# Designing a minibinder for a Campylobacter oxidase domain

How does a small helical protein hold on to a surface that is both oily and charged? The target here, a putative pyridoxamine 5'-phosphate oxidase domain-containing protein from an unclassified Campylobacter, offers a site where phenylalanine rings lie among lysines and arginines. A binder has to cover the rings while leaving the charged groups with water or a polar partner.

The target sequence is: MHETIKHFIHKMRLLSLASIDDMTFNIKISSQTPLSVYVANAFYAFDEESLSLIIASDCNSKHVKLSLKYPNIAVNIAKDSKIALLKGVQIKAIFEKASEAQKKIYLKRFIFARFAKTDFYALKIVWAKFTDNQLSEKIYFP

The 72-residue starting binder is: DEIEELLAEAKKLLLDAIAEDANSERTKVFAREYMKLFDKYEKFKASGSDDEDVRDDIIDMLDALIFNARMN

Folding the sequences together gives this model.
Amino acid sequence: MHETIKHFIHKMRLLSLASIDDMTFNIKISSQTPLSVYVANAFYAFDEESLSLIIASDCNSKHVKLSLKYPNIAVNIAKDSKIALLKGVQIKAIFEKASEAQKKIYLKRFIFARFAKTDFYALKIVWAKFTDNQLSEKIYFP
Amino acid sequence: DEIEELLAEAKKLLLDAIAEDANSERTKVFAREYMKLFDKYEKFKASGSDDEDVRDDIIDMLDALIFNARMN
């Protein structure tokens, strides 16, 4: 992964997670269940070794339930600054349970979170597009 | 000011934790994290800086502290 993308991901602390949603529009239709998208926010720490975003979330939360069922998820991380200085990364990731090592990475970044009743998940980055309005071209992973 | 509002909310949660158990490890760690962020904001204000990165980091850490305190 390009160092510019890793630097941006390390700098930011909050992500938006988009999951496939089959729960919101579950109307009684004999042949189809309509699908939608569900968005949640989460604080994260970056595991550079596995290229994963580590989050804390309750196992009963909607975004966890949906993302365990449909593990191909989207992530956005954006710096909302002056208009001409907008930066962001769009990510395709795989939603997984976090390892014990990944849990420690998160807790090192968010020290008080050790006292919260929560579970830990890893969002393994498989594709990313970094946009910076000060750059002429976008930067991709891989 | 958004940081001052978040500090006030975090202070209320800290005072609630103190009233419940002032000597718990949870309360002591919360107090330390609150004081670190309070001091960081006071230095930011005193510097007269408008560095958006410093401001956003303080906001994100305060939001994270408040969020984790409420998940208990």

All the structures and effects on binding described here come from computational prediction, not from laboratory measurement. The binder meets the target mainly through its second and third helices. Each design mutates the template, meaning the best binder so far, and is compared with it.

1. What happens with isoleucine in place of Arg26? This arginine, on the binder's second helix, lies against the target's Phe112 and Phe115. The design is a poorer predicted binder, and the model cannot place it on the target with confidence. Arginine may suit these rings because its long chain and flat, charged tip can both lie along an aromatic face.

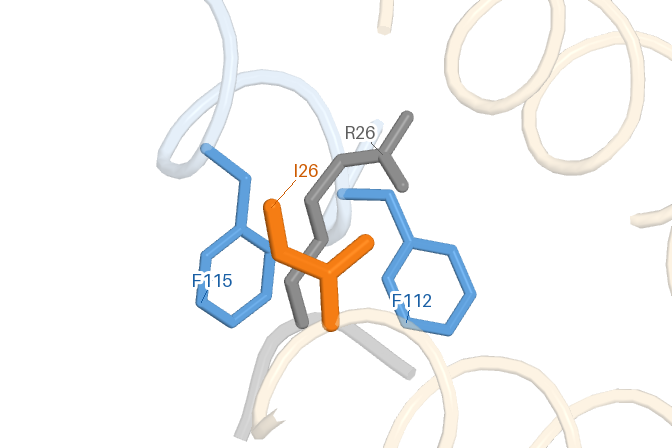
Isoleucine (orange) in place of Arg26 (gray), with the target's Phe112 and Phe115 in blue. Throughout, dashed lines are the polar contacts of just the one model drawn; some don't hold up in repeat predictions, and the text doesn't count them.

2. How does the binder fare with methionine in place of Phe30? One helical turn along from Arg26, this ring also rests on the target's Phe112. The calculation disfavors the mutation and yields no reliable binding arrangement. Methionine is hydrophobic too, but its flexible chain probably makes a less well-defined surface than a rigid ring.

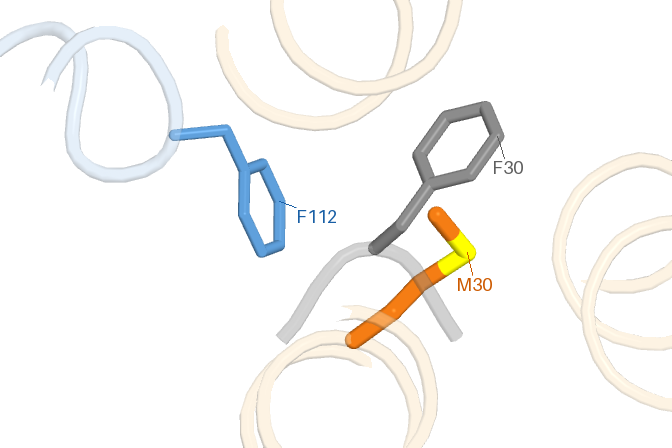
Methionine in place of Phe30, beside the target's Phe112.

3. And with histidine in place of Phe30? This puts a smaller, polar ring where phenylalanine meets the target's Phe112. The design comes out behind in the prediction, with its position on the target uncertain. Together with the methionine result, this suggests that the spot wants a side chain that is both aromatic and nonpolar.

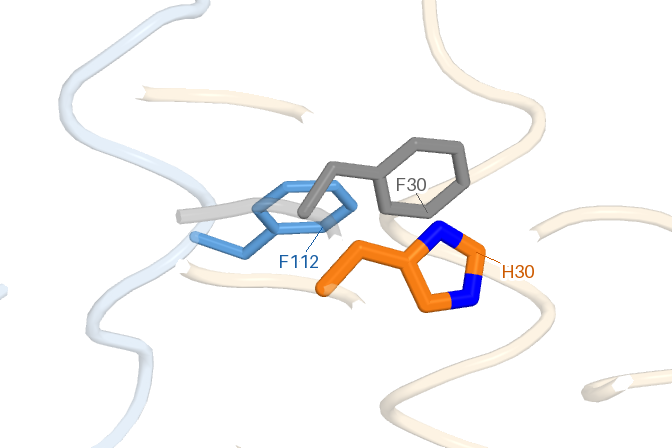
Histidine in place of Phe30, beside the target's Phe112.

4. What is the effect of glutamine in place of Asp53? From the binder's third helix, the aspartate leans on the target's Lys11 and forms salt bridges with both Lys11 and Lys79. The mutation is predicted to destabilize the complex, and no dependable structure emerges. A neutral amide cannot form salt bridges, which is the likely cost between these positive charges.

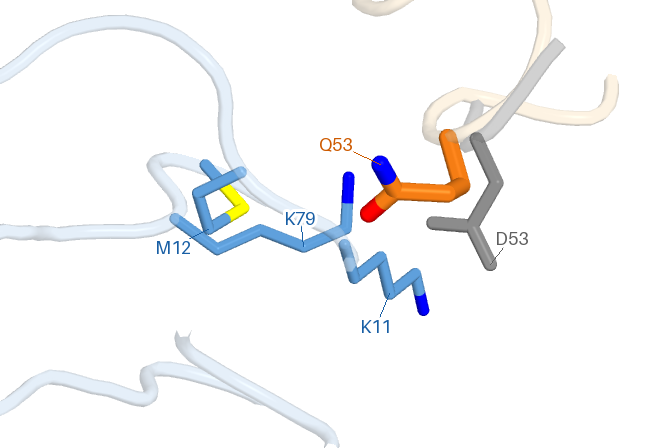
Glutamine in place of Asp53, laid onto the earlier design's pose, with the target's Lys11, Met12 and Lys79.

5. What comes of tyrosine in place of Leu65? The leucine contacts the target's Phe112 from the third helix. This mutation is predicted to be damaging, and the binder's placement is too uncertain to read contacts from. Tyrosine may be too bulky here, or its hydroxyl may lack a partner. The starting design remains the template.

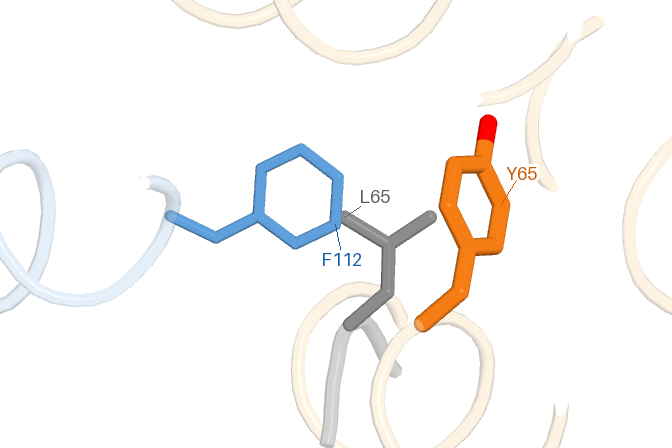
Tyrosine in place of Leu65, near the target's Phe112.

6. What does histidine do in place of Asn68? Near the end of the third helix, the asparagine touches the target's Phe112 and Ala113. The design is a far better predicted binder and becomes the template. His68 hydrogen-bonds to the target's Tyr106 and nestles against Tyr106, Phe110 and Ala113. Nearby, the binder's Ala69 now meets the target's Phe112, and the binder's Met71 makes a backbone-to-backbone hydrogen bond with the target's Lys117. Histidine seems to fit because it combines a flat face for aromatic neighbors with a nitrogen for the tyrosine hydroxyl.

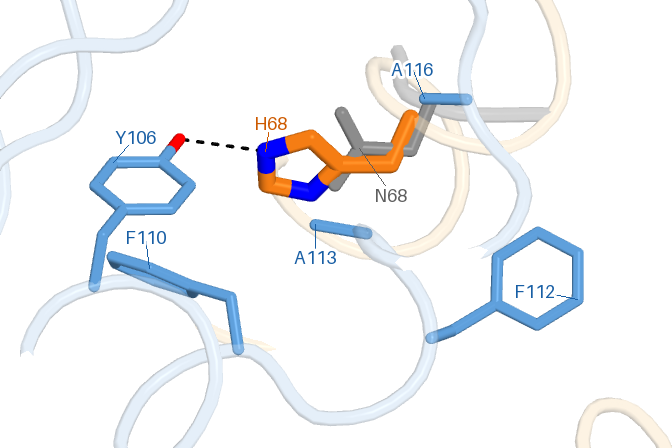
Histidine in place of Asn68, among the target's Tyr106, Phe110, Phe112, Ala113 and Ala116.

7. What follows from asparagine in place of Ala64? The alanine's methyl group sits against the target's Phe43 and Phe110. The calculation strongly disfavors the mutation and no longer settles on a trustworthy complex. The likeliest explanation is that the helix comes so close to these rings that a larger side chain has no room.

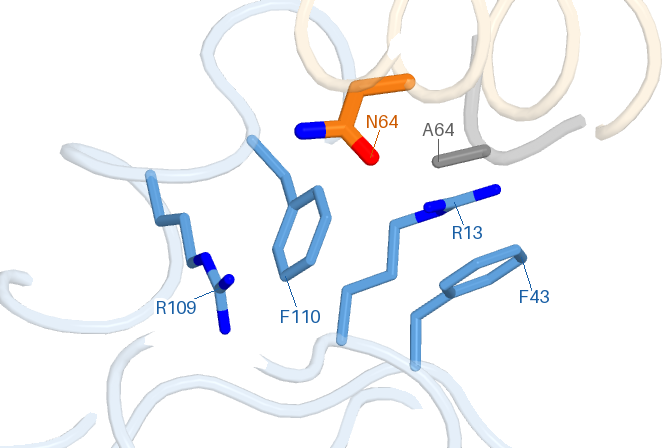
Asparagine in place of Ala64, with the target's Arg13, Phe43, Arg109 and Phe110.

8. How does the design do with aspartate in place of Glu33 and glycine in place of Asn72? Glu33, on the second helix, rests on the target's Ile111, while the binder's terminal Asn72 only grazes the target's Lys117. The pair comes out behind in the prediction. Asp33 merely brushes the target's Phe112, and Gly72 stays marginal. The binder also loses Met71's backbone hydrogen bond, along with the packing of Asp53 and Asp60 against the target's Lys11 and Arg13, respectively. Aspartate may be too short to reach Ile111, but either mutation could be responsible.

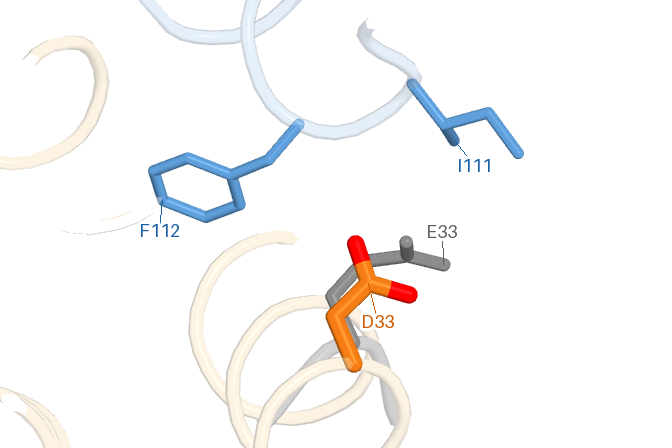
Aspartate in place of Glu33, near the target's Ile111 and Phe112.

9. What about phenylalanine in place of Arg26, with glutamine in place of Asn72? The arginine lies on the target's Phe112 and Phe115, and the asparagine hardly meets its Lys117. The result is a much poorer predicted binder. Both new residues keep those contacts, but the binder's Glu33 leaves the target's Ile111 and the binder's Asp60 leaves the target's Arg13. The binder's Arg32 also comes close to the target's Arg114. Repulsion between these arginines may contribute, though the mutations' separate effects are unknown.

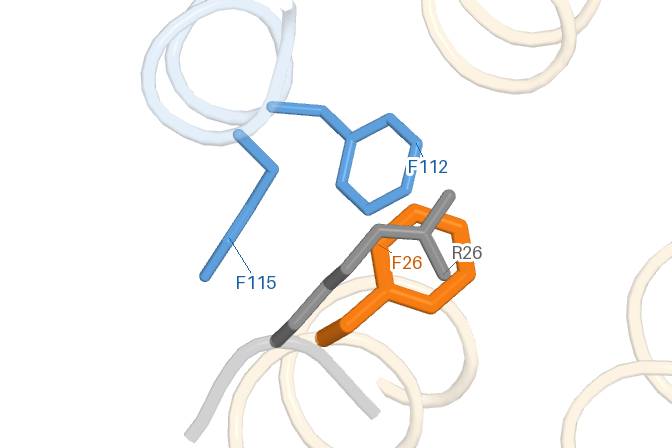
Phenylalanine in place of Arg26, against the target's Phe112 and Phe115.

10. What if phenylalanine in place of Arg26 is paired with phenylalanine in place of Lys36? Arg26 contacts the target's Phe112 and Phe115, whereas Lys36, farther along the same helix, just skims its Ile111. The combination is predicted to destabilize the complex severely. Phe26 still meets both rings, and Phe36 finds no lasting partner. The binder's Glu33, Asp53 and Asp63 stop packing against the target's Ile111, Lys11 and Phe43, respectively. Such scattered losses suggest a shift of the whole binder, which cannot be pinned on one mutation.

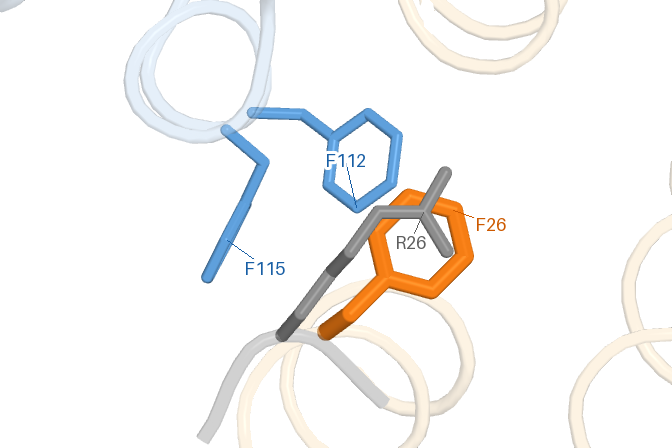
Phenylalanine in place of Arg26, shown with the target's Phe112 and Phe115.

11. What changes with glutamine in place of Asp57? This third-helix aspartate forms a salt bridge with the target's Arg13. The mutation is disfavored by the calculation. Gln57 makes only glancing contact with the arginine, so the lost charge pairing is the probable cause, much as at position 53.

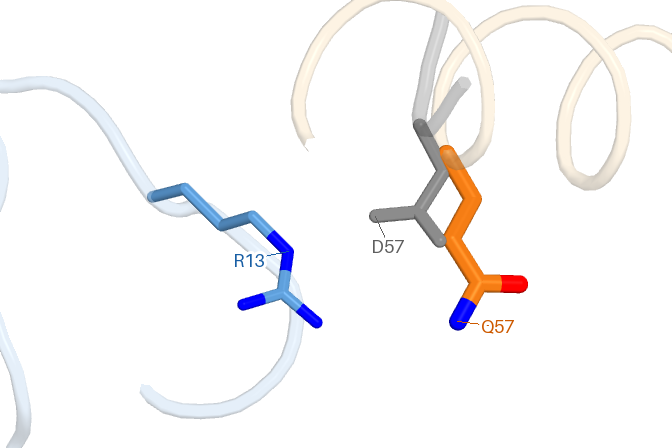
Glutamine in place of Asp57, near the target's Arg13.

12. What is the result of phenylalanine in place of Glu33 and leucine in place of Ala64? The glutamate touches the target's Ile111, and the alanine its Phe43 and Phe110. This design falls far behind in the prediction, with no credible placement on the target. Crowding at position 64 would fit the earlier asparagine result, although Phe33 may share the blame.

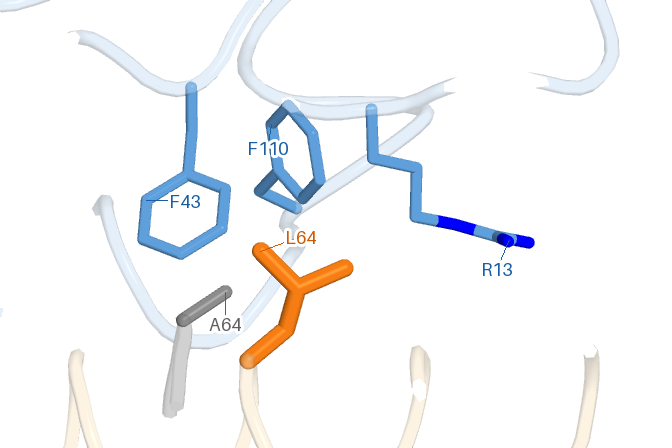
Leucine in place of Ala64, with the target's Arg13, Phe43 and Phe110.

13. How does asparagine perform in place of Asp60? The aspartate lies against the target's Arg13 without forming a salt bridge. The mutation is predicted to be advantageous, and this design becomes the template. Asn60 keeps the contact, while the binder's Met61 picks up the target's Phe110 and the binder's Met71 reaches the target's Ser57. With the binder's Asp56, Asp57 and Asp63 close by, removing a charge may ease repulsion or lower the cost of shedding water.

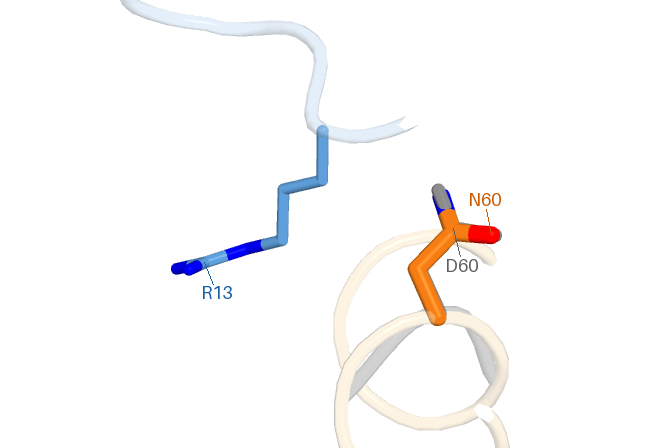
Asparagine in place of Asp60, beside the target's Arg13.

14. What, then, of glutamate in place of Asn60? The template's neutral amide rests on the target's Arg13. The design is a poorer predicted binder, even though Glu60 adds a salt bridge to Arg13 and a hydrogen bond to its backbone. Elsewhere, the binder's Val29, Met61 and Met71 lose the target's Phe112, Phe110 and Ser57, respectively. The new polar bonds apparently do not repay the lost packing, and asparagine has now outperformed both acids here.

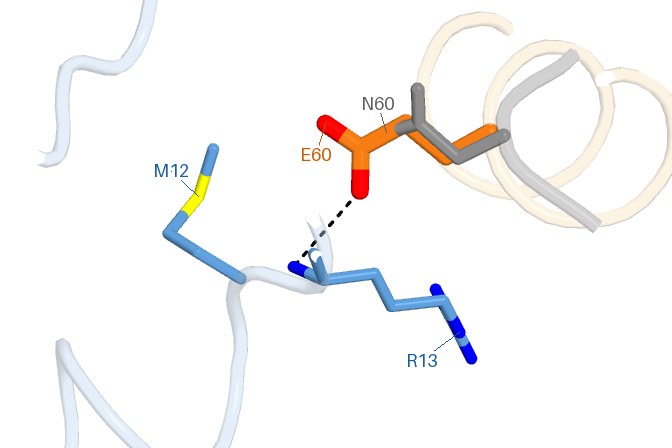
Glutamate in place of Asn60, with the target's Met12 and Arg13.

15. What happens with leucine in place of Met61 and histidine in place of Phe67? Both are on the third helix, where the methionine touches the target's Arg13 and Phe110 and the phenylalanine meets its Phe43. The calculation favors the pair, which is carried into the template. Leu61 contacts only Arg13, and His67 stays on Phe43. The binder's Asp57 now packs against Arg13 as well, while its Met71 lets go of the target's Ser57. These contacts do not clearly explain the gain, and neither mutation can be credited alone.

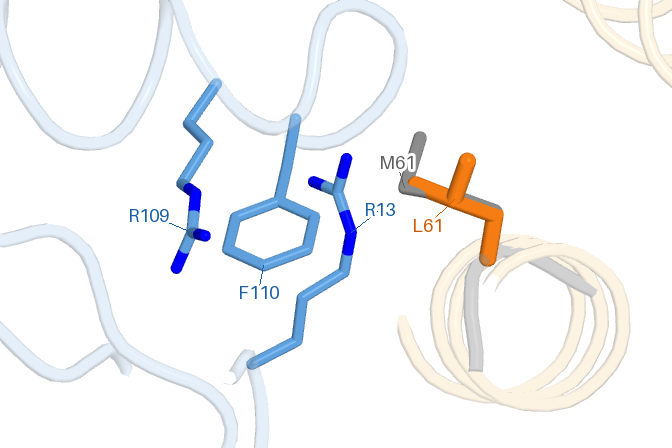
Leucine in place of Met61, with the target's Arg13, Arg109 and Phe110.

16. How about phenylalanine in place of Glu33, with glutamate in place of Asn72? Glu33 leans on the target's Ile111, and Asn72 is at the fringe of its Lys117. The mutations are predicted to be very damaging. Phe33 holds no steady contact, and Glu72 barely reaches the lysine despite its opposite charge. The binder's Val29 and Asp57 also lose their packing on the target's Phe112 and Arg13, respectively. Glutamate's slender, flexible chain may suit the edge of the site at position 33, but that mutation is not tested by itself.

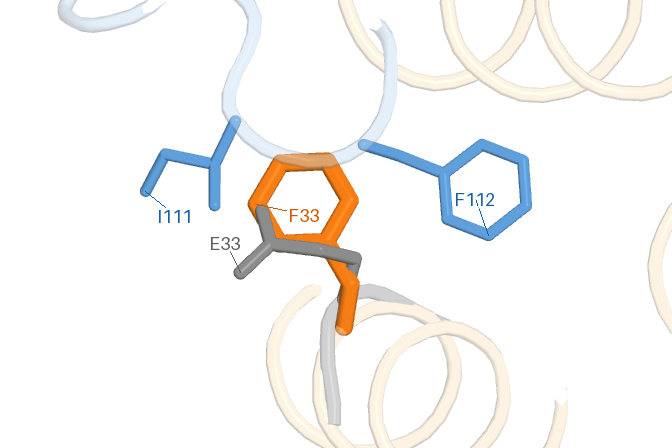
Phenylalanine in place of Glu33, near the target's Ile111 and Phe112.

17. What does valine do in place of Glu52? Early in the third helix, the glutamate touches the target's Ser81 and hydrogen-bonds to it. The mutation is predicted to be tolerated, with essentially no change, so the template keeps Glu52. Val52 gives up the serine and only grazes the target's Lys79. A hydrogen bond at this outlying spot is probably worth little, since water can take over.

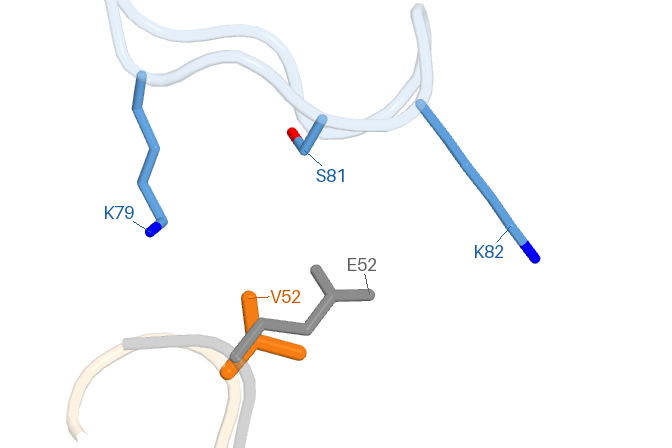
Valine in place of Glu52, with the target's Lys79, Ser81 and Lys82.

18. What comes of glycine in place of Glu25 and methionine in place of Arg26? Glu25 forms a salt bridge with the target's Arg114 and rests on its Phe115, while Arg26 covers its Phe112 and Phe115. The design comes out far behind in the prediction. Met26 retains both rings, but Gly25 has no salt bridge and scarcely touches Phe115. Glycine also tends to loosen helices, so it is a plausible culprit, though the loss of arginine may matter too.

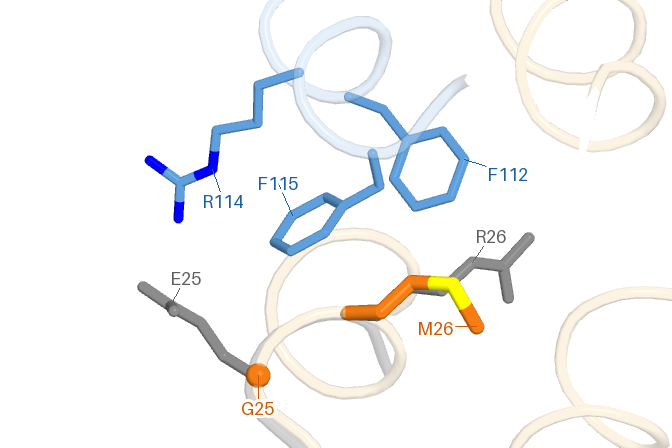
Glycine in place of Glu25 and methionine in place of Arg26, with the target's Phe112, Arg114 and Phe115.

The best design overall is design 15, which carries asparagine in place of Asp60, leucine in place of Met61, histidine in place of Phe67 and histidine in place of Asn68. It is a far better predicted binder than the starting design, and its interface is modelled with confidence.

Its sequence is: DEIEELLAEAKKLLLDAIAEDANSERTKVFAREYMKLFDKYEKFKASGSDDEDVRDDIINLLDALIHHARMN

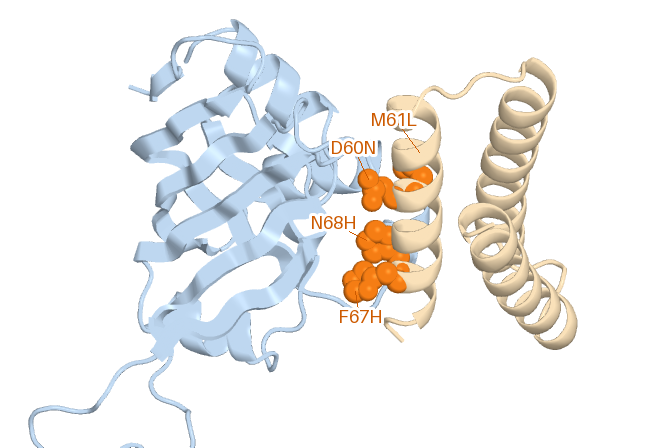
The whole final complex, with the target in pale blue, the binder in pale orange and the side chains that differ from the start as orange spheres.

So what does this target want? The predictions favor a binder that encloses the target's Phe112 and Phe115, using Arg26, Val29, Phe30 and Leu65. They favor a small residue, Ala64, against the target's Phe43 and Phe110. The clearest gain comes from His68, a polar ring that can both pack among the target's aromatics and hydrogen-bond to its Tyr106. Leu61 and His67 are favored as a pair.

Along the charged part of the site, the predictions favor acids at binder positions 53 and 57, paired with the target's Lys11, Lys79 and Arg13, but a neutral amide at position 60. The binder's Glu25 and Glu33, which meet the target's Arg114 and Ile111, look worth keeping, though they are only ever changed alongside other residues. Position 52 appears more forgiving.

The calculations argue against enlarging Ala64 or Leu65, giving up the nonpolar ring of Phe30, or neutralizing Asp53 or Asp57. Every design with a hydrophobic residue in place of Arg26 is also disfavored. On this target, neither an oilier side chain nor an extra salt bridge guarantees a better predicted binder.